The starting design is a 76-residue minibinder with three helices, set against a PAS domain S-box-containing protein from an unclassified Paenibacillus. Every structure and binding effect described here is computed, not measured.

Target sequence: MSILITDKDRRIEYISPYFTEVTGYSKEEILGKTPSLLKTDKTRRETYNQLNDMLEAGGRWHFVNRKKNGEEYTEAVLVSSIKNESGEVTHYVGIKEDISEYKRMKKELSDQLYFTSVR

Starting binder: MSDRERRRARAEAFERFADELERDPAFREFVAYPREYPYDPDDPDDPLTPETERFYRDVFKHLRRILEKYRPVLVL

Predicted complex (target, then binder):
Amino acid sequence: MSILITDKDRRIEYISPYFTEVTGYSKEEILGKTPSLLKTDKTRRETYNQLNDMLEAGGRWHFVNRKKNGEEYTEAVLVSSIKNESGEVTHYVGIKEDISEYKRMKKELSDQLYFTSVR
Amino acid sequence: MSDRERRRARAEAFERFADELERDPAFREFVAYPREYPYDPDDPDDPLTPETERFYRDVFKHLRRILEKYRPVLVL
């Protein structure tokens, strides 16, 4: 499971080993940076605006990211906040899944169904 | 406790948290999400249904329950 944890300023404090396997970024390269280093122009601007507005409440988003080697992939991310006893956010947790294969298979199925149903 | 000691304690707690999530049946359902609870915010033909919304609400409740177990160390 790909897991990314940041402080309140979105500086990366922890990545799971699978995060490195998927993205190609080592812990040494990425700690202290922000998740924006994965960003591409293929994710809609509205998605980033919603994320920033709802970061404390959490939610689920899709992003098109870029690996260290330049390969693009689509991921689903669950975001949740961690708060201290005063209610202040101390960390954000991102739980990530590569959904590139699912989106490709869904498109292929949709194309087949459309073909069989077109009159 | 020094900043270095705090960072080390948090890293160990994050690792245990990650291990617990990977073994959890509810998060195995999250891995199956594309087949069971389709939703794509970038596809107008794949809107958020009440069923899918309930699924994500339940997943978030479960995530927070697991996070609370580790919160004392995570917020050092």

The binder's helices lay Phe14, Phe17, Leu21, Phe27, Phe30, Phe60 and Leu63 across the target's strands, covering a hydrophobic surface that includes Ile5, Leu78, Val93 and Ile95. Aspartates in a binder loop pair with target Arg44, Lys103 and Lys106.

True or false: F17Q, V31I and P38I would cost the binder some of its predicted binding. True, a great deal, and no reliable placement on the target remains. Binder Val31 and Pro38 only graze the target beforehand, whereas Phe17 rests on target Val93. Putting a polar glutamine there is a plausible cause.

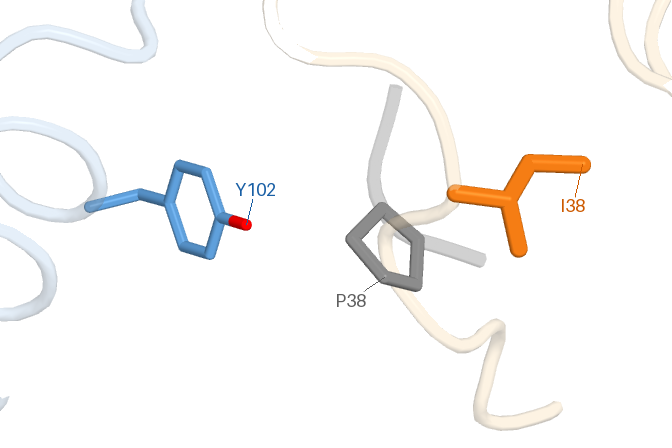
P38I near target Tyr102, overlaid on the earlier pose, with the old side chain gray, the new one orange and target residues blue. Throughout, dashed lines are the polar contacts of just the one model drawn; the text counts only contacts that most of the models share.

What happens to predicted binding with F30W, Y56M and L67I? It improves, making this the best design so far. In helix 2, Phe30 meets only target Leu78, while the larger tryptophan also reaches Ala76, Ile95, Lys96 and Glu97, probably filling spare room. Binder Met56 gives up tyrosine's hydrogen bond to target Arg60, and Ile67 stays on target Ile82.

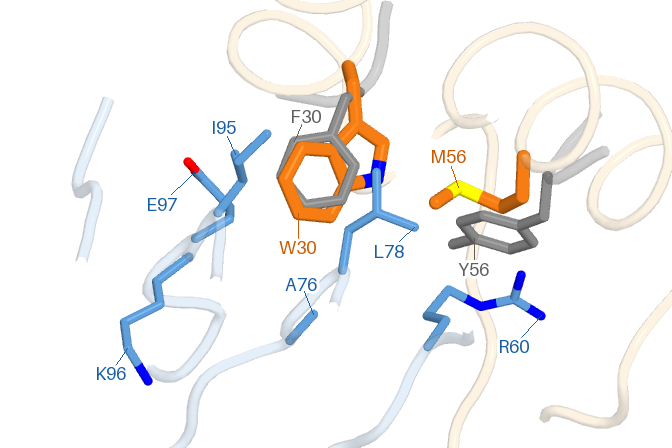
F30W and Y56M with target Arg60, Ala76, Leu78, Ile95, Lys96 and Glu97.

By your best estimate, do Y39R, I67A and V75T strengthen, weaken or preserve binding? They weaken it sharply, by this prediction, leaving the binder's position uncertain. Arginine replaces a loop tyrosine lying against target Arg60, so like charges may repel. Alanine offers less to cover target Ile82, and threonine adds polarity beside target Thr90.

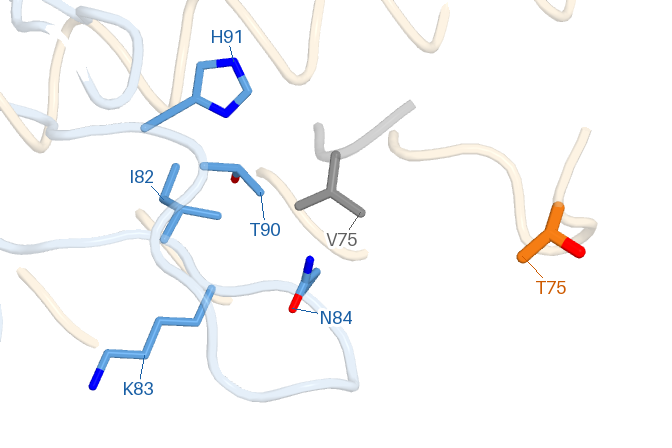
V75T overlaid on the earlier pose, near target Ile82, Thr90 and His91.

In short, what is the expected effect of D46R, F60W and L74H? They are expected to diminish binding. Binder Trp60 spreads farther than phenylalanine, reaching target Gly59, Val79 and Ser80, but His74 finds no lasting partner. The binder's loop loses salt bridges from positions 46 and 40 to target Lys106 and Lys103, which may outweigh the added packing.

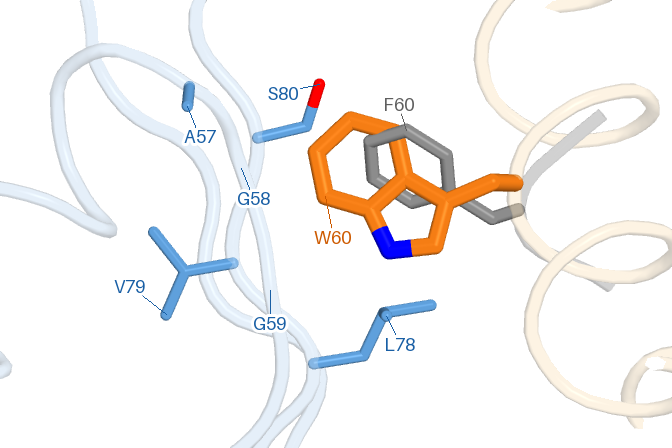
F60W with target Gly58, Gly59, Leu78, Val79 and Ser80.

Consider F14D, F27Y and Y39H. Do they raise, lower or preserve predicted binding? They lower it greatly, and no dependable complex emerges. Aspartate brings charge where binder Phe14 covers target Ile5, Tyr14 and His91, and burying charge is usually costly. The new hydroxyl near target Ile95 and the histidine near target Arg60 may also contribute.

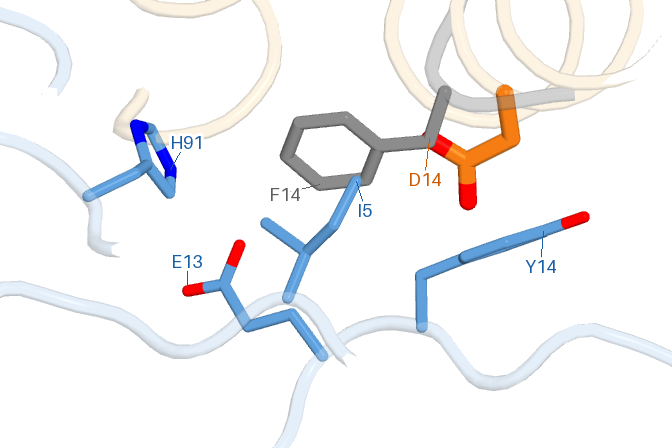
F14D overlaid on the earlier pose, with target Ile5, Glu13, Tyr14 and His91.

True or false: F27L, D43V and M56Y would reduce predicted binding. False; it increases, and all three are carried forward. Binder Leu27 keeps target Ile95 while releasing Met1, and the restored Tyr56 adds target Leu78 to its Arg60 contact. Binder Phe17 and Ala18 gain target Ile82 and Ile3. Better hydrophobic packing may offset the lost salt bridges, including binder Asp43's to target Lys106.

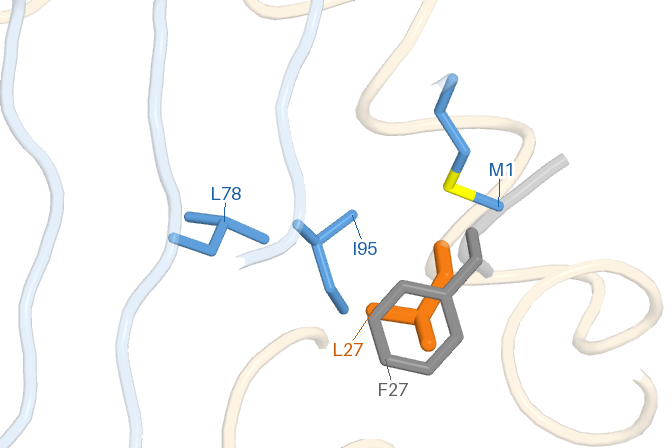
F27L with target Met1, Leu78 and Ile95.

How does predicted binding respond to R28Y, V31L and P41W? It gets much weaker, and the binder sits differently. Loop position 41 moves from target His62 to Ile3, binder Leu31 loses valine's contact with target Glu97, and Tyr28 holds nothing consistently. The added bulk may not fit the earlier arrangement.

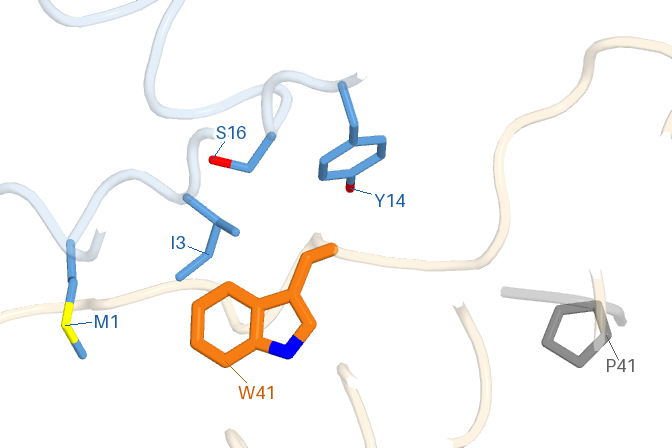
P41W near target Met1, Ile3, Tyr14 and Ser16, with the old binder overlaid on the new pose.

Would you estimate that L27E, D40E and L48E strengthen, weaken or preserve binding? The prediction is a large weakening, with no trustworthy fit. Binder Leu27 lies on target Ile95, an unlikely home for a carboxylate. Glutamates at 40 and 48 could in principle pair with target Lys103 and Arg60, but that prospect does not rescue the variant.

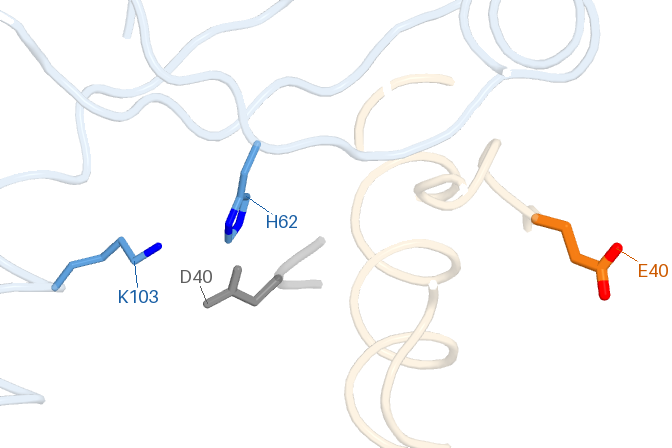
D40E overlaid on the earlier pose, with target His62 and Lys103.

Briefly, what should we expect from L21I, Y37W and I67T? Binding is expected to stay about the same, so none is kept. Binder Ile21 covers target Ile3 and Ile95 as leucine does, and Trp37 picks up target Arg60. Binder Thr67 still meets target Ile82, perhaps because it shares isoleucine's branched shape.

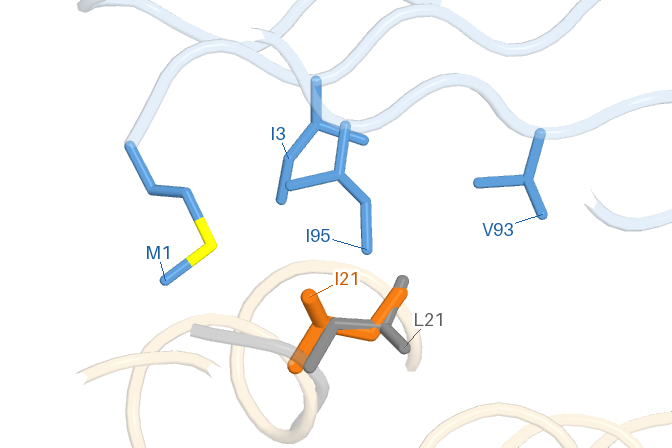
L21I with target Met1, Ile3, Val93 and Ile95.

Take E22L, P41E and D42Q. Does predicted binding rise, fall or hold? It falls steeply, and the binder has no convincing position. Beforehand, binder Glu22 lies on target Ile3, Pro41 lies on target His62, and Asp42 is only marginally involved. Removing proline may loosen the loop, though the contacts do not settle the cause.

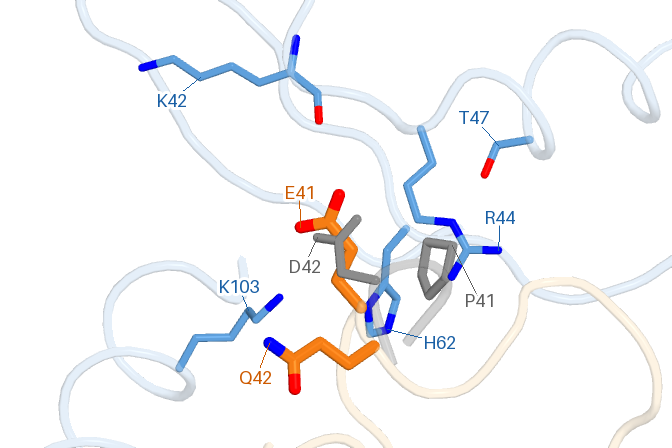
P41E and D42Q overlaid on the earlier pose, near target Lys42, Arg44, His62 and Lys103.

True or false: L74I and V75N would sacrifice some predicted binding. False; the binder gains, and this becomes the best design so far. At the end of helix 3, Ile74 settles on target His91, which leucine only brushes. Asparagine keeps valine's contact with target Thr90, and its amide adds hydrogen bonds to that residue and the backbone of target Lys83. Farther away, binder Glu36 gains a salt bridge with target Arg60.

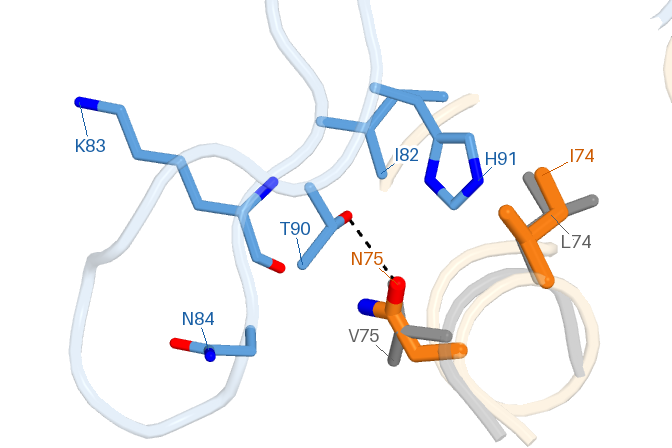
V75N and L74I with target Ile82, Lys83, Asn84, Thr90 and His91.

What becomes of predicted binding with E36P and Y56F? It gets weaker. Proline, at the end of helix 2, loses glutamate's salt bridge to target Arg60 and hydrogen bonds to His62 and Tyr102. Binder Phe56 retains tyrosine's packing on target Arg60 and Leu78, so the proline is the likelier cause.

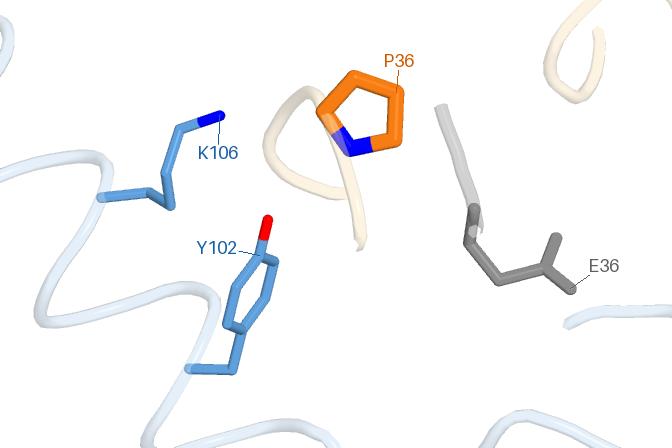
E36P near target Tyr102 and Lys106, with the old binder overlaid on the new pose.

What is your estimate for L63W and I67P: stronger, weaker or unchanged binding? Far weaker, by this prediction, with no secure placement. Tryptophan may crowd the spot where binder Leu63 meets target Ser80 and Ile95. Proline may kink helix 3 where Ile67 covers target Ile82 and Val93.

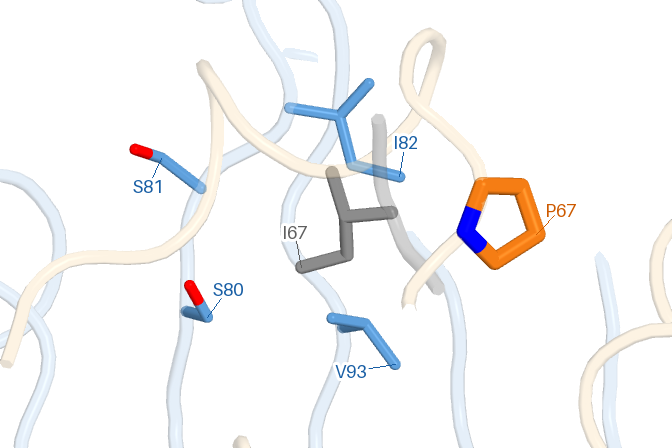
I67P overlaid on the earlier pose, with target Ser80, Ser81, Ile82 and Val93.

What effect is expected from A11Q, P34A and Y39L? They are expected to enhance binding, and all are kept. In helix 1, Gln11 reaches the backbone of target Glu13 with a hydrogen bond that alanine's side chain cannot make. Binder Ala34 loosens proline's contact with target Ile99, and Leu39 keeps only target His62 from tyrosine's broad footprint. The binder's Glu36 salt bridge goes, while its Arg35 pairs with target Glu97. These trades do not clearly explain the gain.

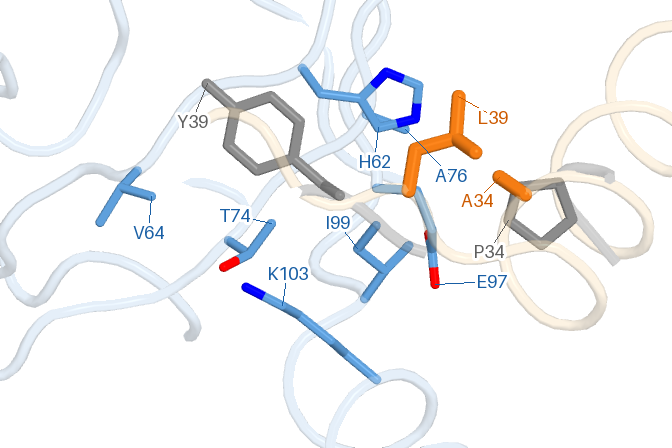
Y39L and P34A with target His62, Val64, Thr74, Ala76, Glu97, Ile99 and Lys103.

Consider F14L, F17L and W30T. Is predicted binding raised, lowered or preserved? It is lowered. Binder Leu14 keeps only target Ile5, Leu17 just skims target Ile5, Ile82 and Val93, and Thr30 retreats to target Leu78. Smaller side chains apparently leave the strands poorly covered.

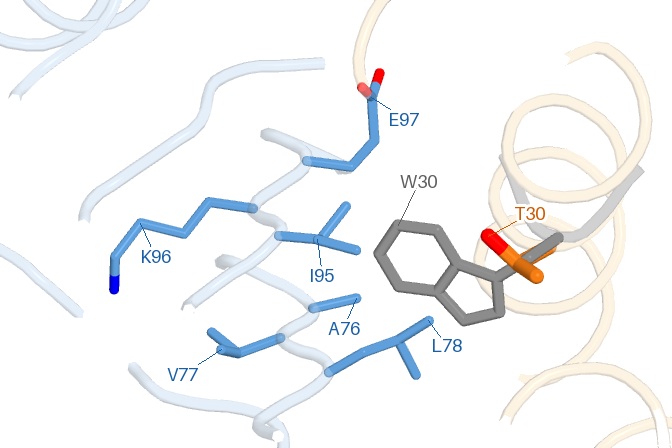
W30T with target Ala76, Val77, Leu78, Ile95, Lys96 and Glu97.

True or false: E22V and D42N would cost predicted binding. False; it is roughly retained, and neither change is adopted. Binder Val22 meets target Met1 and Ile3 just as glutamate does, suggesting that charge matters little there. Loop residue Asn42 adds a hydrogen bond to the backbone of target Lys42 without evident benefit.

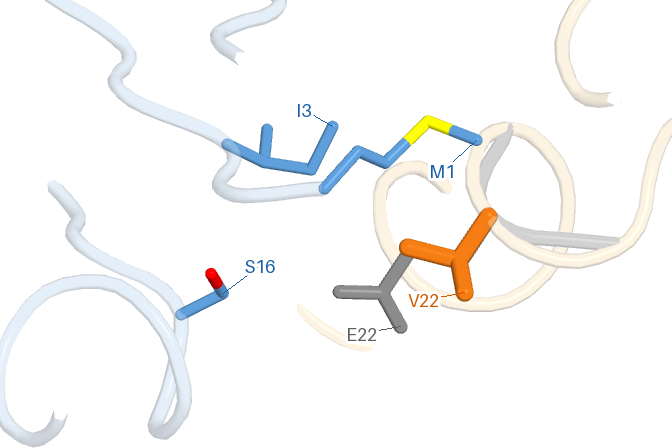
E22V with target Met1, Ile3 and Ser16.

The best design overall carries A11Q, F27L, F30W, P34A, Y39L, D43V, L67I, L74I and V75N. It is predicted to bind far better than the start, and its interface is modelled with confidence.

Final binder: MSDRERRRARQEAFERFADELERDPALREWVAYAREYPLDPDVPDDPLTPETERFYRDVFKHLRRIIEKYRPVINL

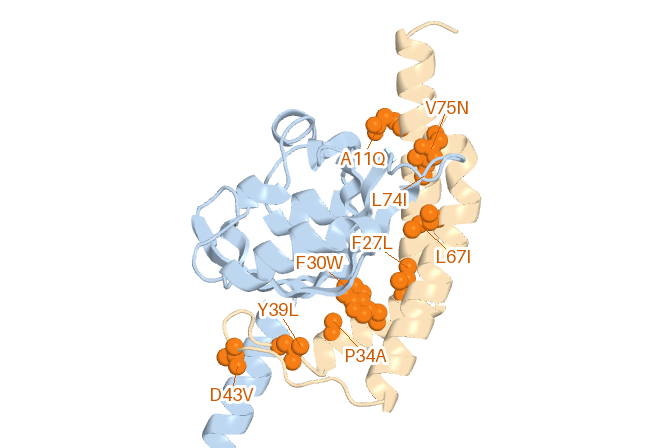
The final complex, with the target pale blue, the binder pale orange and side chains that differ from the start as orange spheres.

The predictions favor broad hydrophobic cover of the target's strands, although the changes always come in groups, so individual roles are inferred. Aromatic rings suit binder positions 14 and 17, over target Ile5, Tyr14 and Val93, and tryptophan suits position 30, across target Leu78 and Ile95. Medium aliphatic side chains fit binder positions 21, 27, 63 and 67, with threonine tolerated at 67, while Tyr56 and Phe60 flank target Leu78.

At the edges, the predictions favor amides at binder positions 11 and 75 that reach the target's backbone, and charges that complement target Arg60, Glu97 and Lys103, though individual salt bridges can be traded away. They argue against burying charge at binder positions 14 or 27, shrinking the central aromatics, enlarging Leu63, replacing Pro41, or introducing proline at 36 or 67.